# Edits to a nanobody against a DUF982 domain protein

## The starting design and its site

The target is a DUF982 domain-containing protein from Phyllobacterium, and the binder is a nanobody of 116 residues. Every structure and binding outcome described here is computed; nothing has been measured.

Target sequence: MDDYRPFKIISVLRDGKSIGITSAYDAARYILEQWPEDAVGPKLETAKIILLKSLAHECSAAVARVAFVEGAKEAGIYIETSLRPPPTAKHGQRLGKRKPARRA

Starting nanobody: QVQLQESGGGLVQAGGSLRLSCAASGNTSSIIFTGWYRQAPGKEREFVAGIMRTLTAYADSVKGRFTISRDNAKNTVYLQMNSLKPEDTAVYYCAAKLEGESPLYWGQGTQVTVSS

A model of the two together, with the target as the first chain:
Amino acid sequence: MDDYRPFKIISVLRDGKSIGITSAYDAARYILEQWPEDAVGPKLETAKIILLKSLAHECSAAVARVAFVEGAKEAGIYIETSLRPPPTAKHGQRLGKRKPARRA
Amino acid sequence: QVQLQESGGGLVQAGGSLRLSCAASGNTSSIIFTGWYRQAPGKEREFVAGIMRTLTAYADSVKGRFTISRDNAKNTVYLQMNSLKPEDTAVYYCAAKLEGESPLYWGQGTQVTVSS
């Protein structure tokens, strides 16, 4: 059973590193444990509601993903995902750091 | 595999307060989400507040007036409702999502009536 509601990876910036988030449960935990304290706003509040509703199976994981992305954009931590050729094995699954993925 | 028992509903004047309780028994260690929902006559059931670990979220209509909290020692989730308005009148339901189980578990509901 899909209790954690996995979705396509979202990358967020924390202390200069790209952190990947792959489920509604992990997104909710990230808000609880790792969210920048001064980065609150209406999109984050909406994301909290939608993420909890997704865990209750009241909306899709995809809807929760969109809500979390909007919260991350509002907070200035969202990293745009790019489709790049896989690097060597050391980077294949950690993607999205670096150079070109910039956020507004 | 949990049972949820709501209590604390009743009749209250506008501006007043009530505290709802949702006591859980059974496999309570597997609960990953607990929420309060409400349904007024002729309306769809709507989300009011939810809690996952210490993360809380509230519907816009109740923010600043309602507070959800949990007492792990008693396996009880509370909804403190302040500054009540007639539009808060509804049957309030507690629901829980358990890890490894598909359906939400629901309590039987408790009536809250706010008179003007």
């Amino acid at each position: 059973m899909d209790d954690y509601r996995p979705f396509k990876i979202i990358s967020v910036l924390r202390d200069g590193k790209s952190i990947g988030i792959t489920s509604a449960y992990d997104a909710a935990r990230y808000i609880l444990e790792q969210w920048p304290e001064d980065a609150v706003g209406p999109k984050l509040e909406t994301a909290k509601i939608i993420l909890l509703k997704s865990l209750a199976h009241e909306c899709s994981a995809a809807v929760a993903r969109v809500a979390f992305v909007e919260g991350a954009k509002e907070a200035g931590i969202y990293i745009e995902t790019s489709l790049r050729p896989p690097p060597t094995a050391k980077h294949g699954q950690r993607l999205g750091k670096r150079k070109p993925a910039r956020r507004a | 595999q949990v049972q949820l028992q709501e209590s604390g509903g009743g009749l209250v004047q506008a501006g007043g307060s009530l505290r709802l309780s949702c006591a859980a028994s059974g496999n309570t260690s597997s609960i990953i989400f607990t929420g309060w929902y409400r349904q007024a006559p002729g309306k769809e059931r709507e989300f009011v507040a939810g809690i996952m670990r210490t993360l809380t979220a509230y519907a816009d209509s109740v923010k600043g007036r309602f507070t959800i909290s949990r007492d792990n020692a008693k396996n009880t989730v509370y909804l403190q409702m302040n500054s009540l308005k007639p539009e808060d009148t509804a049957v309030y339901y507690c629901a829980a999502k358990l890890e490894g189980e598909s359906p939400l578990y629901w309590g039987q509901g408790t009536q809250v009536t706010v008179s003007s």

Residues are numbered sequentially along each chain. The modelled site combines helical target residues, from Tyr25 to Glu33 and from Glu45 to Ala56, with loop residues at the N-terminus and at His57 and Glu58.

In the binder, CDR2 supplies Met52, Leu55 and Ala57, which lie against largely hydrophobic helix surface, while Arg53 forms a salt bridge with target Glu33. In CDR1, Phe33 rests on target Leu52 and Ala56. In CDR3, Lys97 pairs with target Asp3, Glu99 hydrogen-bonds to target Tyr4, and Leu104 covers target Ala56. This design is the first template; each candidate is compared with the template current at that point.

## Arg53Tyr + Leu98Phe

The first candidate edits CDR2 and CDR3. Arg53 contacts target Leu32 and pairs with target Glu33, though it also sits near the like-charged Arg29; Leu98 only grazes target Asp3. Arg53Tyr + Leu98Phe binding outlook: likely neutral, so the template stays. In the model, Tyr53 gives up the salt bridge but hydrogen-bonds to target Tyr25 and covers Arg29 and Leu32, a plausible compensation. Phe98 still only grazes Asp3.

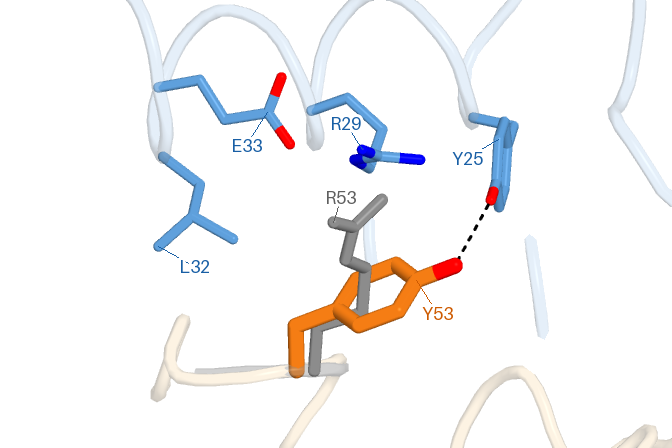
Close-up of Arg53Tyr, with the old side chain gray, the new one orange and target residues Tyr25, Arg29, Leu32 and Glu33 blue. The close-ups each come from a single predicted structure, whose polar contacts are dashed; only those that persist from model to model count as bonds in the text.

## Arg53Ile + Glu99Ile

This candidate replaces two charged residues with isoleucine: Arg53, paired with target Glu33, and Glu99, hydrogen-bonded to target Tyr4. The variant is predicted to behave as a binder equivalent to the template, which is retained. Ile53 rests on target Arg29 and Leu32, and Ile99 keeps its contact with Tyr4. Hydrophobic contact probably offsets the lost polar interactions.

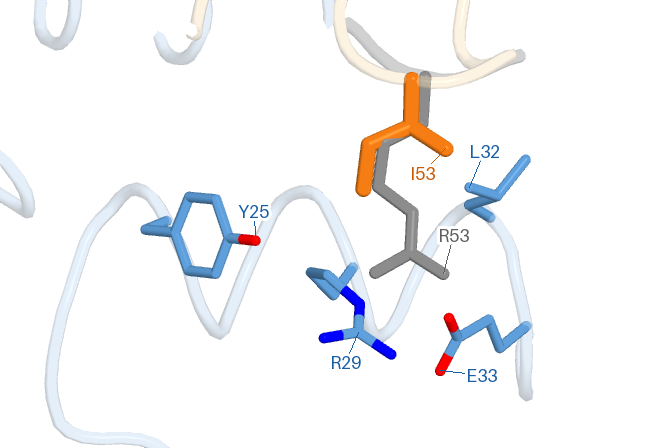
Close-up of Arg53Ile, with target residues Tyr25, Arg29, Leu32 and Glu33.

## Leu98Tyr + Leu104Tyr

Here two CDR3 leucines become tyrosine. Leu98 grazes target Asp3, whereas Leu104 covers target Ala56. According to the structural model, the pair decreases binding to the target, and the template is kept. The model does not settle on a reliable interface, so no new contacts can be read. A larger, more polar side chain may suit the surroundings of Ala56 poorly, but the two edits are not separated.

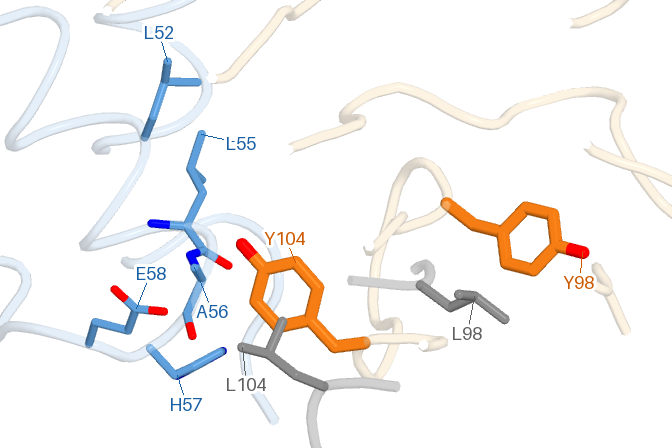
Close-up of Leu104Tyr and Leu98Tyr, with target residues Leu52, Leu55, Ala56, His57 and Glu58.

## Phe33Tyr + Leu98Trp

The edits fall in CDR1 and CDR3. Phe33 lies on target Leu52 and Ala56; Leu98 only grazes target Asp3. The combined substitution is predicted to enhance affinity for the target by a large margin, and both edits enter the template. The listed contacts hardly change: Tyr33 covers the same residues, and Trp98 still grazes Asp3. They therefore do not explain the gain, nor show which edit matters more.

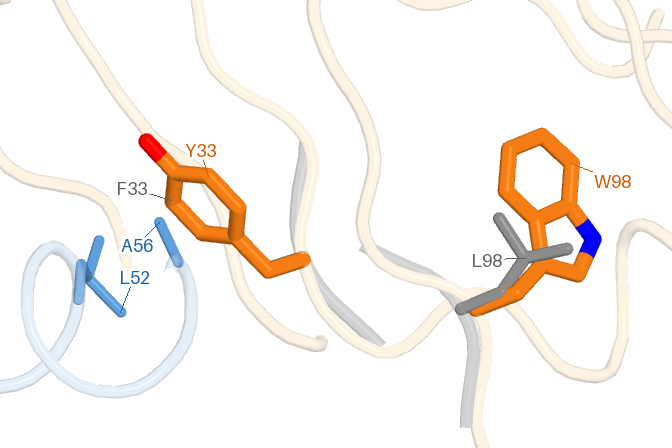
Close-up of Phe33Tyr and Leu98Trp, with target residues Leu52 and Ala56.

## Leu55Phe + Leu104Gly

The binder's Leu55, in CDR2, sits against target Ala28, Leu32 and Lys48, and its Leu104 covers target Ala56. Introduced together, Leu55Phe + Leu104Gly give a predicted affinity that is severely compromised, so neither is carried forward. Phe55 keeps the old contacts and adds target Ile31 and Leu52, while Gly104 has no lasting contact. Loss of the leucine side chain over Ala56 is a possible cause, though Phe55 may also contribute.

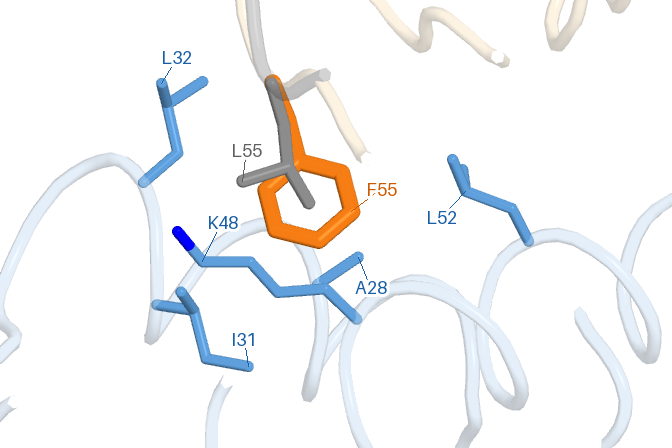
Close-up of Leu55Phe, with target residues Ala28, Ile31, Leu32, Lys48 and Leu52.

## Arg53Trp + Leu104Ile

Arg53 touches target Arg29 and Leu32 and pairs with Glu33; Leu104 covers target Ala56. Arg53Trp + Leu104Ile binding outlook: likely negative, and the template is unchanged. Trp53 spreads over target Tyr25, Ala28, Arg29 and Leu32, and Ile104 still meets Ala56. Nearby, however, binder Ile32 loses target Asp3 and Tyr4, and Met52 loses Tyr25. The bulk of tryptophan may disturb these neighbours.

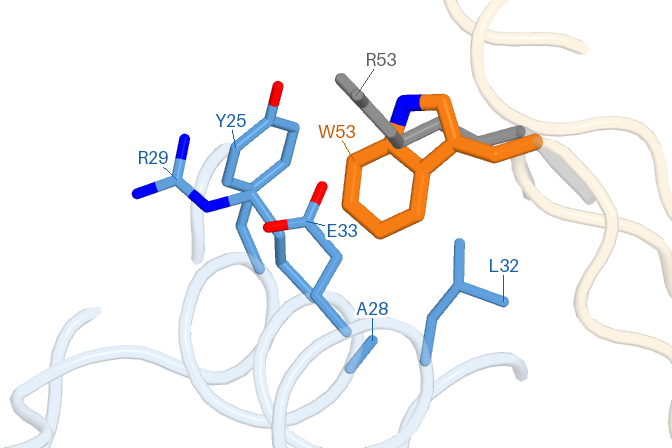
Close-up of Arg53Trp, with target residues Tyr25, Ala28, Arg29, Leu32 and Glu33.

## Thr56Gly + Lys97Arg

Thr56, in CDR2, barely reaches target Lys48. Lys97, in CDR3, forms a salt bridge with target Asp3 and touches His57. The variant is predicted to behave as a greatly improved binder, and both edits join the template. Gly56 still makes only marginal contact. Arg97 keeps the salt bridge and adds side-chain hydrogen bonds to the backbone of target Asp3 and Leu55. Arginine's greater hydrogen-bonding capacity probably helps, although Gly56 cannot be excluded.

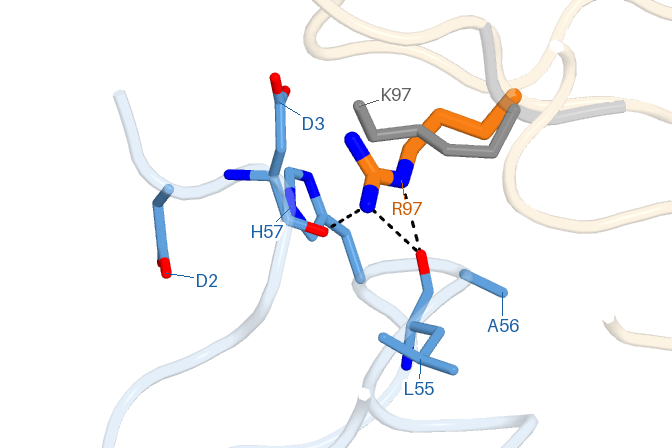
Close-up of Lys97Arg, with target residues Asp2, Asp3, Leu55, Ala56 and His57.

## Ile32Tyr + Gly100Glu

Ile32, in CDR1, touches target Asp3, Tyr25 and Leu55; Gly100, in CDR3, hydrogen-bonds to Asp3 through its backbone. According to the structural model, this pair strongly decreases binding to the target, and the template stands. Tyr32 loses Asp3, Glu100 loses the backbone hydrogen bond, and Arg97 no longer bonds to the Asp3 backbone. Placing a negative charge beside Asp3 is likely unfavourable.

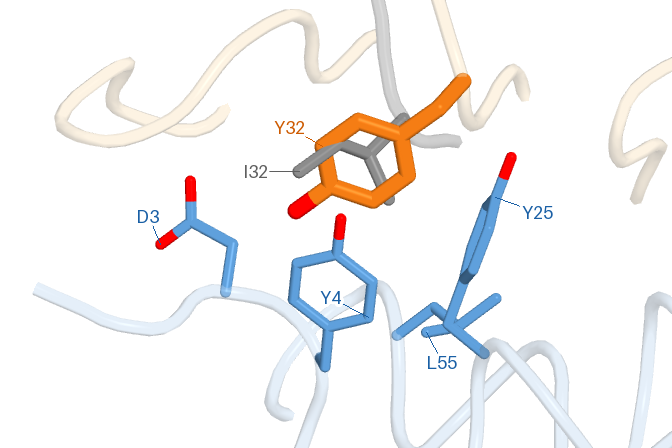
Close-up of Ile32Tyr, with target residues Asp3, Tyr4, Tyr25 and Leu55.

## Leu55Lys + Glu99Ile

The binder's Leu55 sits among target Ala28, Ile31, Leu32 and Lys48, while Glu99 hydrogen-bonds to target Tyr4 despite lying near the like-charged Asp3. The combined substitution is predicted to reduce affinity for the target sharply, so the template is retained. No trustworthy interface is modelled. A positive charge in a mostly hydrophobic setting near Lys48 is a reasonable suspect.

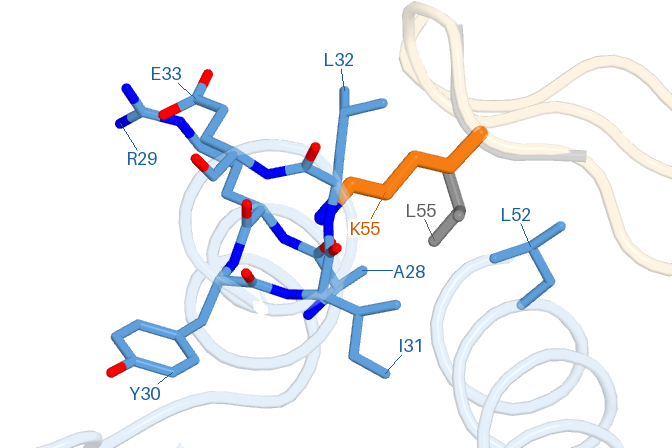
Close-up of Leu55Lys laid onto the earlier design's pose, with target residues Ala28, Arg29, Tyr30, Ile31, Leu32, Glu33 and Leu52.

## Met52Thr + Glu101Asp

Met52, in CDR2, reaches target Tyr25, Ala28, Arg29, Leu52 and Leu55; Glu101, in CDR3, only grazes Asp3. Introduced together, the edits give a predicted affinity that is heavily compromised, and the template does not change. The model offers no dependable contacts for either new residue. Threonine is shorter and more polar than methionine, so it probably covers this hydrophobic surface less well.

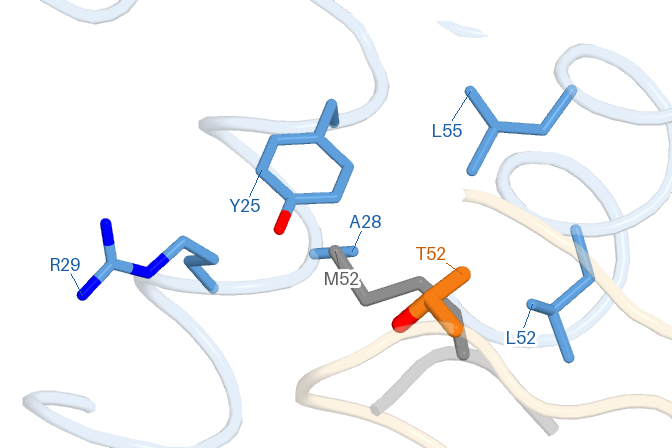
Close-up of Met52Thr, with target residues Tyr25, Ala28, Arg29, Leu52 and Leu55.

## Trp98Leu + Leu104Arg

Trp98 grazes target Asp3, and Leu104 lies on target Ala56 and Glu58. Trp98Leu + Leu104Arg binding outlook: likely strongly negative; the template is kept. Leu98 makes no lasting contact. Arg104 retains both neighbours and gains a salt bridge with Glu58, yet binder Ile32 loses target Leu55, and Ser102 loses its backbone hydrogen bond to His57. The added charge pair evidently does not compensate in the prediction.

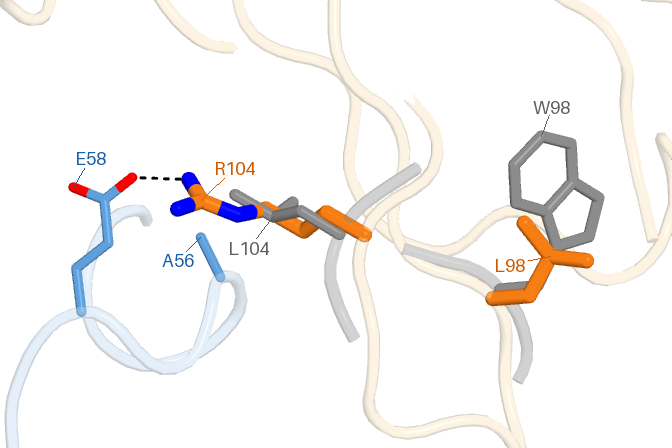
Close-up of Leu104Arg and Trp98Leu, with target residues Ala56 and Glu58.

## Leu55Ile + Tyr58Pro

Both edits lie in CDR2. Leu55 contacts target Ala28, Ile31, Leu32 and Lys48; Tyr58 barely meets target Ile49. The variant is predicted to behave as a badly compromised binder, leaving the template as it was. Its modelled interface is too uncertain to interpret. Proline restricts the backbone and may disturb the loop, but the changed side-chain shape at position 55 could matter too.

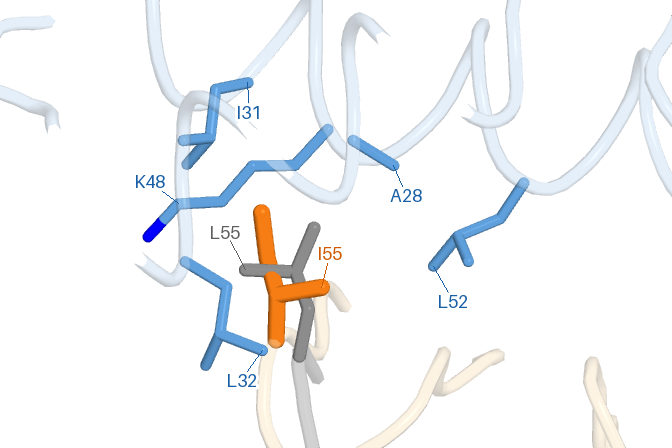
Close-up of Leu55Ile, with target residues Ala28, Ile31, Leu32, Lys48 and Leu52.

## Glu99His + Leu104Phe

Glu99 hydrogen-bonds to target Tyr4 near the like-charged Asp3, and Leu104 covers target Ala56 and Glu58. According to the structural model, the pair greatly decreases binding to the target, and the template remains. His99 keeps the hydrogen bond and also rests on Tyr4, but Phe104 finds no stable contact. Arg97 also loses its hydrogen bonds to the target backbone. The larger Phe104 may fit poorly here.

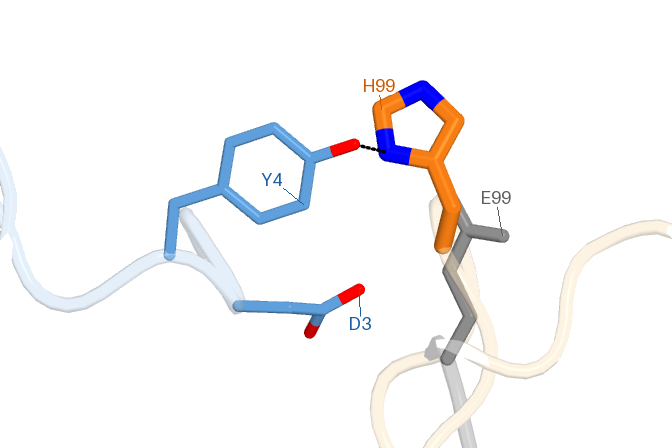
Close-up of Glu99His, with target residues Asp3 and Tyr4.

## Arg53Gln + Leu104Tyr

Arg53 now hydrogen-bonds to target Tyr25, touches Arg29 and pairs with Glu33; Leu104 covers Ala56 and Glu58. The combined substitution is predicted to reduce affinity for the target substantially, so it is not adopted. Gln53 keeps Tyr25 and Arg29 but not the salt bridge. Tyr104 touches Ala56 and hydrogen-bonds to Glu58. Arg97 exchanges its backbone hydrogen bonds for one to His57, a shift that may contribute to the loss.

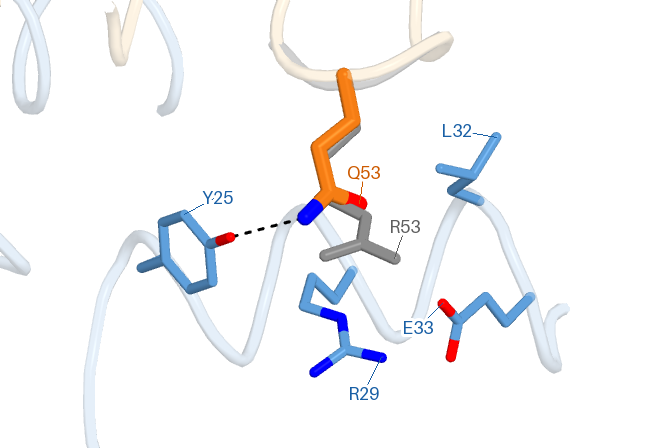
Close-up of Arg53Gln, with target residues Tyr25, Arg29, Leu32 and Glu33.

## Arg53Gly + Arg97Leu

This candidate removes two arginines: Arg53, paired with target Glu33, and Arg97, paired with Asp3 and hydrogen-bonded to the backbone of Asp3 and Leu55. Introduced together, the edits give a predicted affinity that is drastically compromised, and the template is retained. The binder shifts on the target; Gly53 merely grazes Leu32, and Leu97 rests on Tyr4. Neither new residue can replace the lost charge pairs.

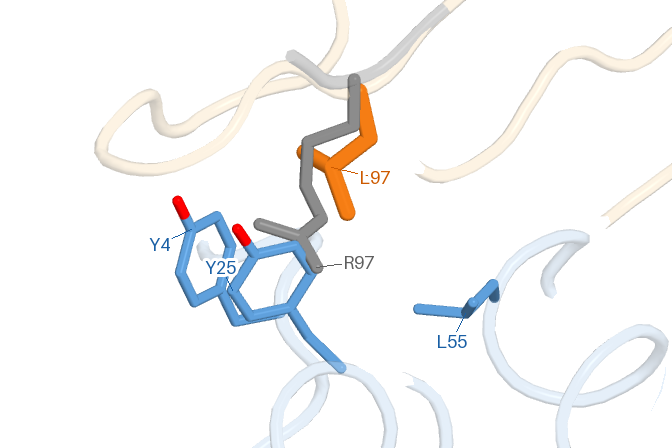
Close-up of Arg97Leu, with the old binder laid onto the new pose and target residues Tyr4, Tyr25 and Leu55.

## Arg53Gly + Arg97Lys

The same Arg53 and Arg97 contacts are at stake, but position 97 now keeps its positive charge. Arg53Gly + Arg97Lys binding outlook: likely strongly negative, and the template stands. Gly53 makes no lasting contact. Lys97 preserves the salt bridge with Asp3 but loses the hydrogen bonds to the target backbone and the contact with His57. Charge alone apparently does not replace arginine's full role, though Gly53 may share the blame.

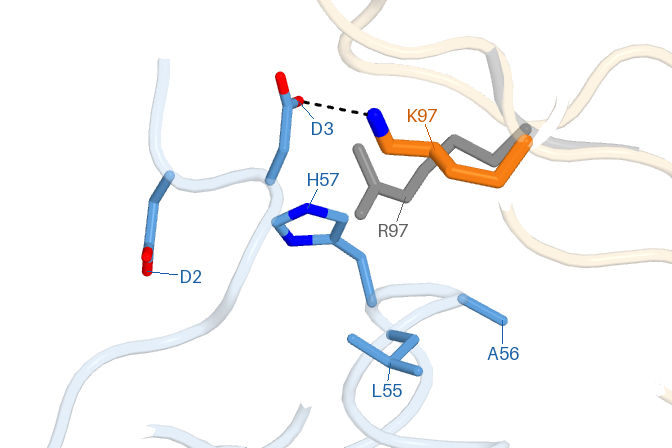
Close-up of Arg97Lys, with target residues Asp2, Asp3, Leu55, Ala56 and His57.

## The final design

The overall best design carries Phe33Tyr, Thr56Gly, Lys97Arg and Leu98Trp, and is predicted to bind far better than the starting nanobody.

Final nanobody: QVQLQESGGGLVQAGGSLRLSCAASGNTSSIIYTGWYRQAPGKEREFVAGIMRTLGAYADSVKGRFTISRDNAKNTVYLQMNSLKPEDTAVYYCAARWEGESPLYWGQGTQVTVSS

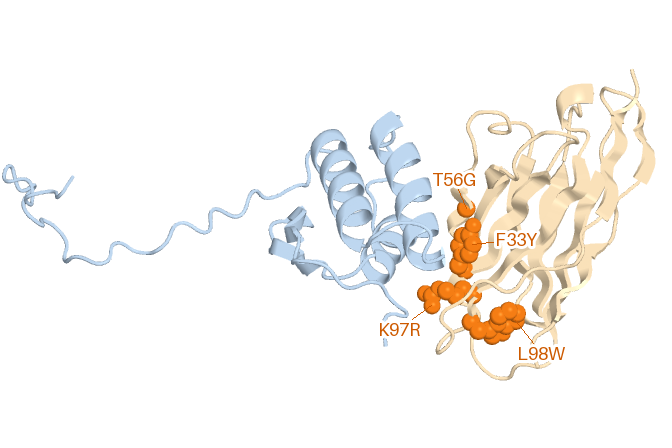
The whole final complex, with the target pale blue, the binder pale orange and the side chains that differ from the start shown as orange spheres.

## What this target wants from a binder

The predictions favor a hydrophobic CDR2 core against the target helices. Met52 and Leu55 serve this role; the polar, charged or reshaped replacements tried there all accompany large predicted losses, always beside a second edit. Leu104 likewise suits the area around target Ala56: no replacement tried there improves the prediction, even when new polar contacts form.

At position 97, arginine is favored for combining a salt bridge to target Asp3 with hydrogen bonds to the target backbone. Around the acidic N-terminal stretch, Gly100 appears preferable to a bulky, negatively charged residue. Glu99 is less clear, since isoleucine is tolerated in one pairing but not in another.

Arg53 depends on context. Tyrosine and isoleucine are neutral in the original template, while tryptophan, glutamine and glycine accompany losses in later ones. Tyr33 and Trp98 are favored as a pair, for reasons the contacts do not reveal. The predictions thus advise keeping the hydrophobic core, placing arginine opposite Asp3, and not assuming that an extra contact or salt bridge will repay a disturbed neighbour.